# Changes to a minibinder against a bacterial PadR family regulator

The target was a PadR family transcriptional regulator from bacteria.

Target sequence: MGRRTPDLGRFTDVALLVLVSLAEGDKHGYRMIQDIEEFSGTSLEPGTLYGALMRLEERGWIEALPSDERRRPYRITPQGVDALREQLATLRRIEETGSRRARPSWGVA

Starting binder sequence: PSEEEKRFAAIFEDLLIERMDELMAERAPKAYAKAKRELGGGATPEEIEKRFNEIFGPQLKEQISKDIAAILEKAIEKFLQ

Predicted structure:
């Protein structure tokens, strides 16, 4: 039910979530969905994940590994790690600024 | 839940995820190609992903329903080994 959830616009960055998951270790698609739900609380549909994987692979930020049998694992590339670190640095600055500006000022004034 | 119940649930979940990953590797490329074909060259990534889920979701659900007995039997086998 989309109407019951607070909506600040399109806030979810699926590419970021995938890079975070693969930074922990090589994974298959549904393992990524499971991991992302655990650390972020975001439930991804397979199509959303699959689309993100194709775009990240096209950019060279992840790569598909040879199949071990019937599954297709992915790995984050050095370029993907660099992109992840840059995005996380930006998010840290946003979080720090937002937290500072949202603090009550009752004890200092 | 007991430690034995937690262990069984972990085994079952692992096998289920494994099967879902196999189905994704096997079927997702064709479902994605079908979604793109149906929508044409003007479709946005979001439209393609939505159509993909409409095609792939039911296929996954149907196949897992058929496989669930075998997955459960394998989980029991691993649990008792």
């Amino acid at each position: 039910m989309g109407r019951r959830t607070p909506d600040l616009g399109r806030f979810t960055d699926v590419a970021l979530l995938v890079l975070v998951s693969l930074a922990e270790g090589d994974k298959h698609g549904y393992r990524m969905i499971q991991d992302i739900e655990e650390f972020s609380g975001t439930s991804l549909e397979p199509g959303t994940l699959y689309g993100a994987l194709m775009r990240l692979e096209e950019r060279g930020w992840i790569e598909a590994l040879p199949s071990d049998e019937r599954r297709r694992p992915y790995r984050i590339t050095p370029q993907g790690v660099d992109a992840l670190r840059e995005q996380l640095a930006t998010l840290r600055r946003i979080e720090e600024t937002g937290s500072r500006r949202a603090r009550p000022s009752w004890g200092v004034a | 839940p007991s430690e034995e119940e937690k262990r069984f649930a972990a085994i079952f979940e692992d096998l289920l995820i494994e099967r879902m990953d196999e189905l994704m590797a096997e079927r997702a490329p064709k479902a994605y190609a079908k979604a793109k074909r149906e929508l044409g060259g003007g479709a946005t990534p979001e439209e393609i992903e939505k159509r993909f889920n409409e095609i792939f979701g039911p296929q996954l659900k149907e196949q897992i329903s058929k496989d669930i007995a075998a997955i459960l039997e394998k989980a029991i086998e691993k649990f008792l080994q």

All structures and effects on binding described here came from computation rather than experiment.

## Design 1: E49V

E49V, in the binder's second helix, made the design far less likely to bind, by the model, than the starting sequence, which served as the template. Glutamate had rested against target G47, T48 and G51 and formed a salt bridge with R55. Valine kept only the G51 contact. The lost charge need not have been the cause: valine branches close to the backbone, which may have fitted poorly where two helices approached closely.

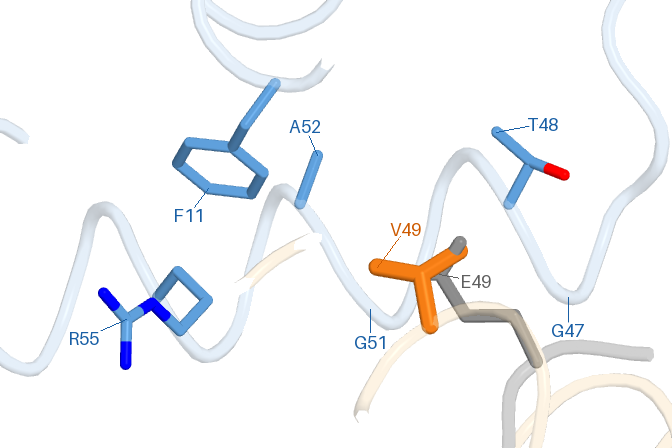
E49V beside target G47, T48, G51 and R55, with the old side chain gray, the new one orange and target residues blue. In every panel, a dashed line is a polar contact in that particular model; the discussion ignores those that don't recur across predictions.

## Design 2: N53T

With N53T, also in the second helix, predicted binding became much less likely. Asparagine had made hydrogen bonds to target E45 and the backbone of G47, whereas threonine only grazed this patch. Although threonine is polar, its hydroxyl probably could not reach as far as the amide it replaced.

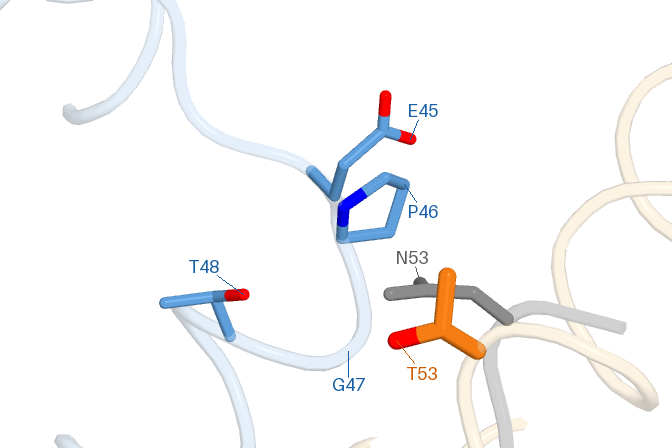
N53T near target E45, P46, G47 and T48.

## Design 3: E22Y

The model rated E22Y, in the first helix, far less likely to bind than the template. Glutamate had lain against target loop residues R70 and R71. Tyrosine retained only R70, and binder E18 also lost touch with R71. A flexible acid plausibly suited this pair of positive charges better than a neutral ring did.

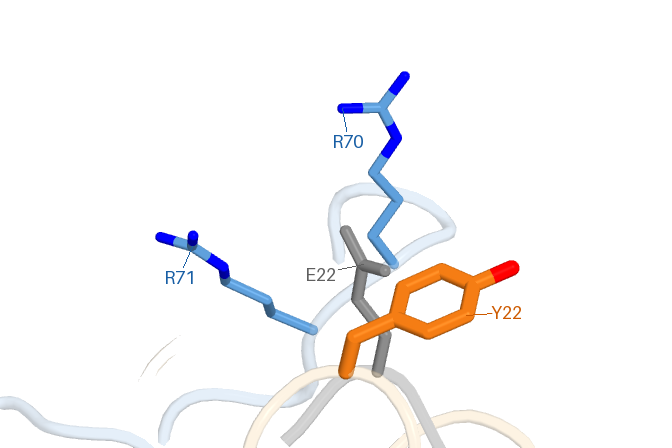
E22Y beside target R70 and R71.

## Design 4: N53I

N53I sharply lowered the modelled likelihood of binding. Isoleucine sat against target G47 and T48, but its hydrocarbon side chain could make neither of asparagine's hydrogen bonds. Together with N53T, this suggested that the position needed a well-placed polar group, and that filling the space was no substitute.

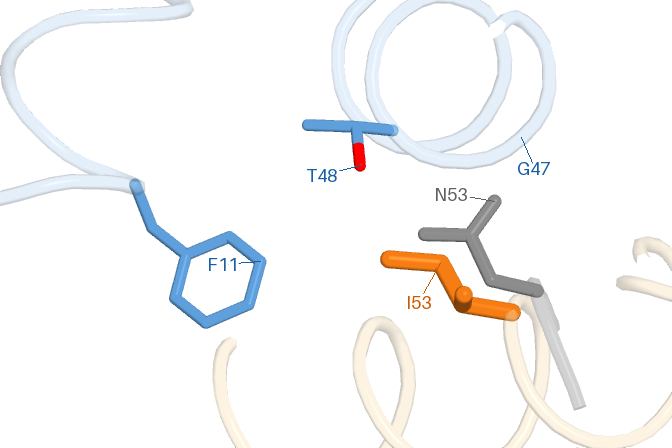
N53I near target F11, G47 and T48, with the old binder superimposed on the new pose.

## Design 5: D14E/M20A

The first-helix pair D14E/M20A was far less likely to bind, by the model. Binder E14 preserved the salt bridge to target R31 but lost a backbone hydrogen bond to it. Binder A20 still touched target Y30, although alanine offers a ring much less surface than methionine does. Either change could have been responsible.

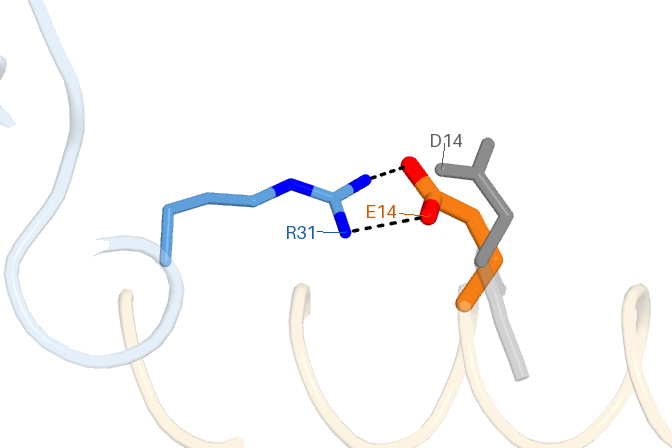
D14E beside target R31.

## Design 6: I17E/P45E

Combining I17E/P45E, one change in each of the first two helices, made binding much less likely in the prediction. Binder I17 had leaned on target Y30 and R31. Its replacement touched H28 and Y30 and hydrogen-bonded to the Y30 backbone, while binder D21 lost its packing against Y30. At binder position 45, proline had only brushed target R55; glutamate lay against it and formed a salt bridge with R59. The new polar contacts may not have repaid the loss of a nonpolar side chain, but neither change was tested alone.

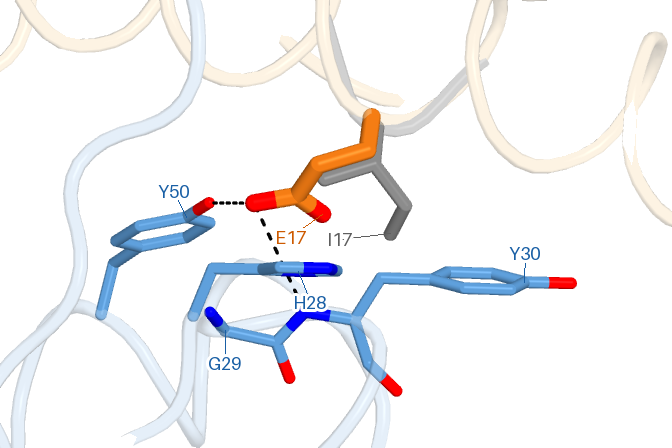
I17E near target H28, G29, Y30 and Y50, with the old binder superimposed on the new pose.

## Design 7: D14W

By the model, D14W was less likely to bind than the template. Tryptophan lay against target R31 but gave up the salt bridge and backbone hydrogen bond seen with aspartate. Aromatic rings can pair favorably with arginine, yet here a negative charge seemed the better partner.

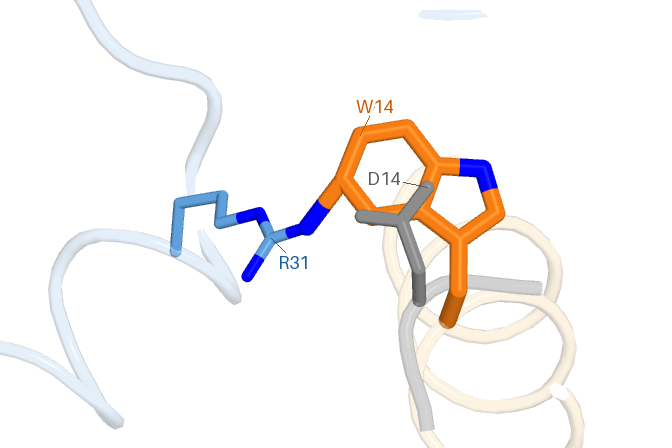
D14W beside target R31.

## Design 8: D14W/P29F

D14W/P29F brought a large fall in the predicted chance of binding. In the template, binder D14 had paired with target R31, and binder P29, farther along the first helix, had skimmed target Y50. The model could not place the changed binder reliably, so no new contacts were available to explain the result.

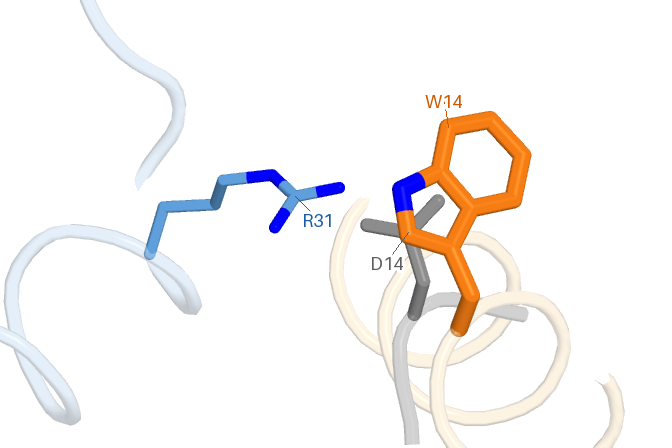
The D14W change of D14W/P29F, with target R31.

## Design 9: E18T

E18T left the design about as likely to bind as before, by the model, and was not retained. Like glutamate, threonine at this first-helix position touched target R71, and it added a hydrogen bond to R31. An extra hydrogen bond need not be a net gain, since both partners can otherwise bond to water.

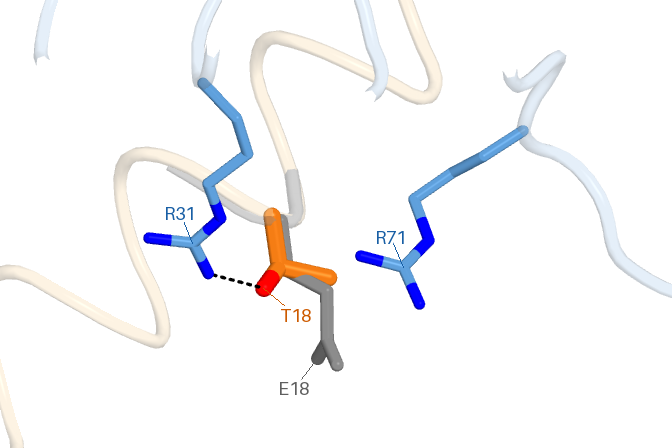
E18T with target R31 and R71.

## Design 10: N53D

The model judged N53D more likely to bind, and this design became the template. Aspartate, nearly identical to asparagine in shape, kept the hydrogen bond to the target G47 backbone. It lost the bond to target E45 and put a like charge near that residue. A charged acceptor may have held the backbone NH well enough to outweigh the repulsion, which would also fit the poor showing of threonine and isoleucine, both of which lacked that bond.

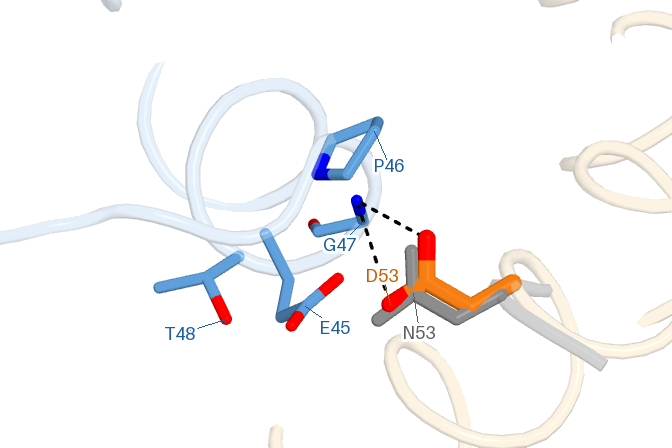
N53D near target E45, P46, G47 and T48.

## Design 11: D53F

On the new template, D53F made predicted binding far less likely. No dependable bound arrangement emerged. Phenylalanine could not have accepted the hydrogen bond from the target G47 backbone, and its ring may also have been too bulky for the site.

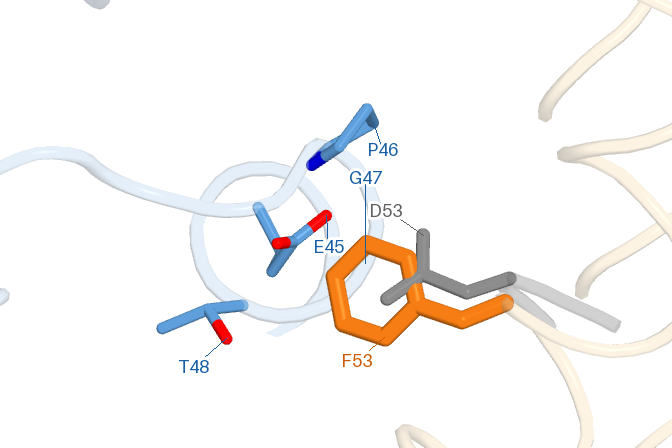
D53F near target E45, P46, G47 and T48, with the variant superimposed on the template's pose.

## Design 12: E18K

E18K made no appreciable difference to the modelled likelihood of binding, and the template stayed as it was. In this template, glutamate had only grazed target R31 and R71; lysine lay against R71. That even a charge reversal was tolerated suggested that binder position 18 contributed little.

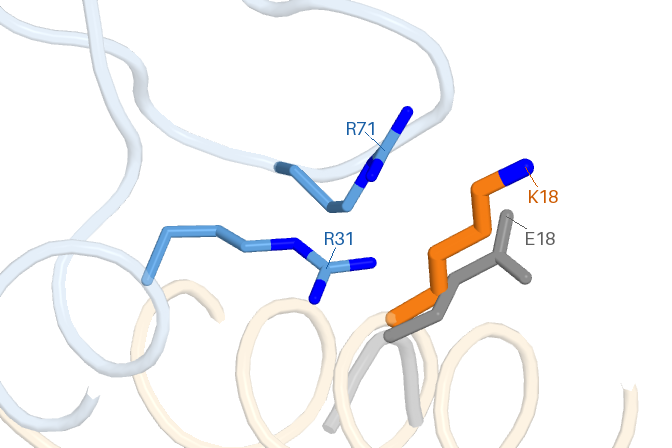
E18K with target R31 and R71.

## Design 13: M24F

M24F, in the first helix, was more likely to bind, by the model. Methionine had touched target Y30 and P46. Phenylalanine kept both and reached G29 and Y50 as well. Its broad, rigid ring probably filled the space between these helical segments of the target more completely. The template now carried M24F/N53D.

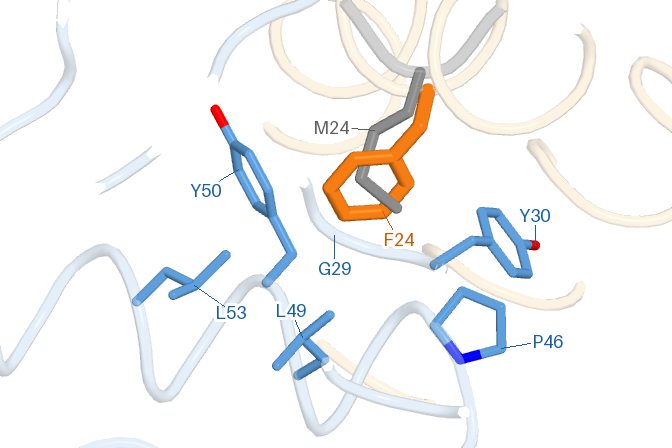
M24F among target G29, Y30, P46, L49 and Y50.

## Design 14: A28F/P29V

With A28F/P29V, the computed chance of binding dropped steeply. Binder A28 had rested against target Y50, with its neighbor P29 scarcely reaching it, and the changed binder had no reliable placement. Phenylalanine may have crowded the tyrosine, or removing proline may have reshaped the first helix; the two effects could not be separated.

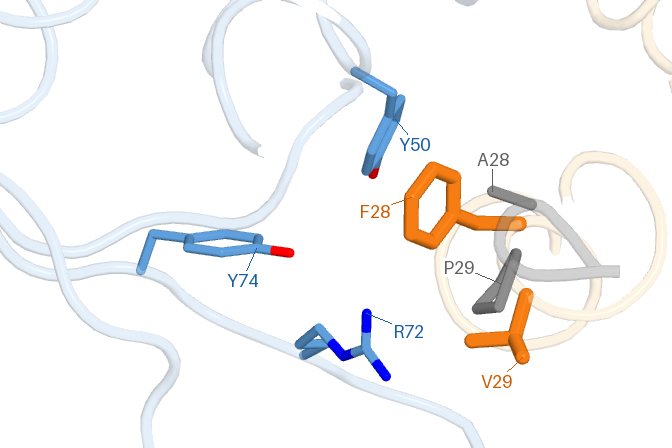
A28F/P29V near target Y50, R72 and Y74.

## Design 15: E18K/E49A

E18K/E49A raised the predicted likelihood of binding, and both changes joined the template. Binder K18 lay against target R71 despite their like charges. Binder A49 touched only target G47, giving up T48, G51 and the R55 salt bridge, while binder F24 gained contact with target L49.

E18K had been neutral on an earlier template, which pointed toward E49A without isolating it. The salt bridge was evidently dispensable here. Alanine is small and favors helices, so it may have allowed a close fit that branched valine had not.

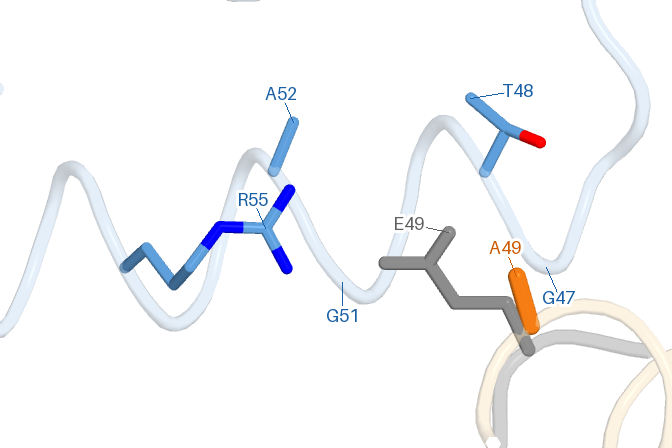
E49A beside target G47, T48, G51 and R55.

## Design 16: F24I

F24I left the design far less likely to bind, by the model. Phenylalanine had spanned target G29, Y30, P46, L49 and Y50, but with isoleucine the model found no trustworthy complex. Hydrophobicity alone seemed insufficient: the shorter, branched side chain probably lacked the reach of either phenylalanine or methionine.

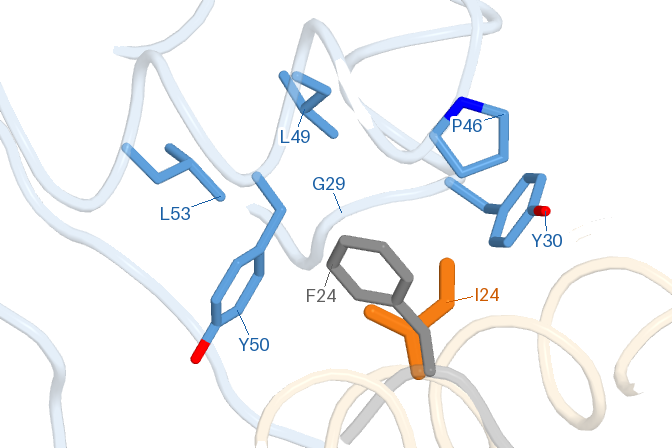
F24I among target G29, Y30, P46, L49 and Y50, with the variant superimposed on the template's pose.

## Design 17: A25V

Binding was predicted to be less likely with A25V. Valine touched the same target loop residues as alanine, R71 and R72, but neighboring binder F24 lost contact with target G29 and L49. The added bulk may have held the first helix away from the target and partly unseated the ring.

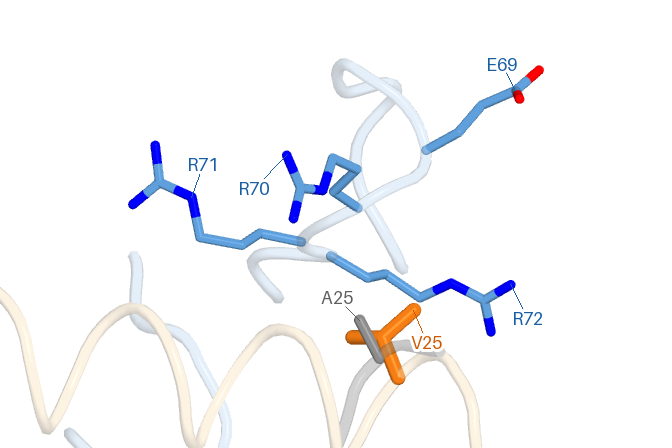
A25V beside target E69, R70, R71 and R72.

## Design 18: E46Q

By the model, E46Q was about as likely to bind as the template, and it was not carried forward. Neither glutamate nor glutamine at this second-helix position made a consistent contact with the target, which probably explained why removing the charge mattered so little.

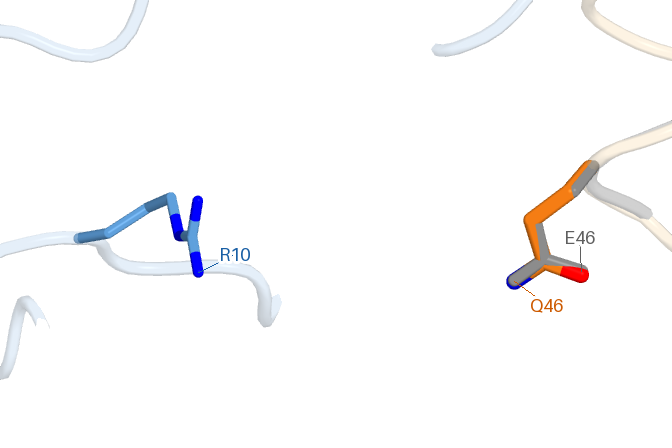
E46Q with target R10.

## Design 19: F56L

F56L, in the second helix, made the design much less likely to bind in the model. Phenylalanine had pressed against target Y30 and P46, whereas leucine made no lasting target contact. Binder L60 now touched Y30, but binder F24 lost target L49. The two binder phenylalanines had shared a patch, and leucine was apparently too small to cover its part.

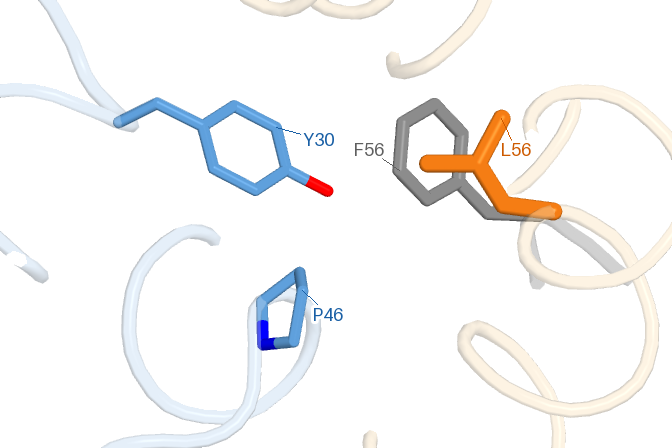
F56L near target Y30 and P46.

## The final design: E18K/M24F/E49A/N53D

Design 15 was the best overall. It carried E18K/M24F/E49A/N53D and was far more likely to bind than the starting sequence, by the model, with a confidently predicted interface.

Final binder sequence: PSEEEKRFAAIFEDLLIKRMDELFAERAPKAYAKAKRELGGGATPEEIAKRFDEIFGPQLKEQISKDIAAILEKAIEKFLQ

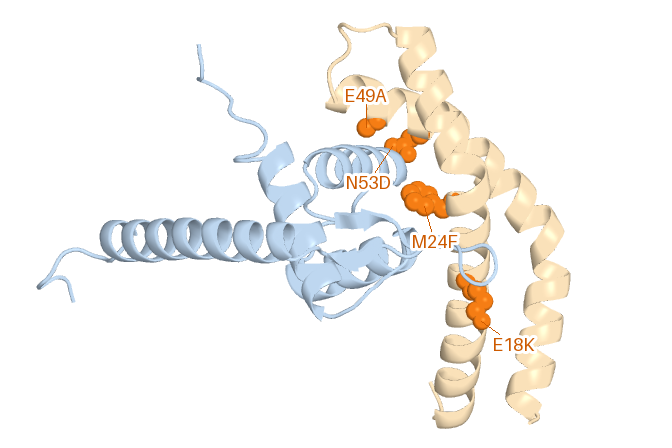
The whole final complex, with the target pale blue, the binder pale orange and the E18K/M24F/E49A/N53D side chains as orange spheres.

## What this target wanted from a binder

The predictions favored aromatic rings at binder positions 24 and 56, both against target Y30 and P46, with F24 extending to G29, L49 and Y50. Beside them, binder position 53 did best with a short hydrogen-bond acceptor for the target G47 backbone, preferably aspartate. Alanine was favored at binder positions 25 and 49, the latter in combination with E18K.

Acids at binder positions 14 and 22 suited target R31 and R70. Binder I17 and M20 lay against target Y30, and binder A28 against Y50, although these were changed only in pairs. Binder D21 hydrogen-bonded to the target backbone from G29 to R31 but was never varied. Binder positions 18 and 46 tolerated the changes tried.

The predictions argued against shrinking either central ring to a branched aliphatic side chain, placing valine at binder position 25 or 49, exchanging the arginine-facing acids at 14 and 22 for aromatics, or giving up the backbone hydrogen bond made by position 53.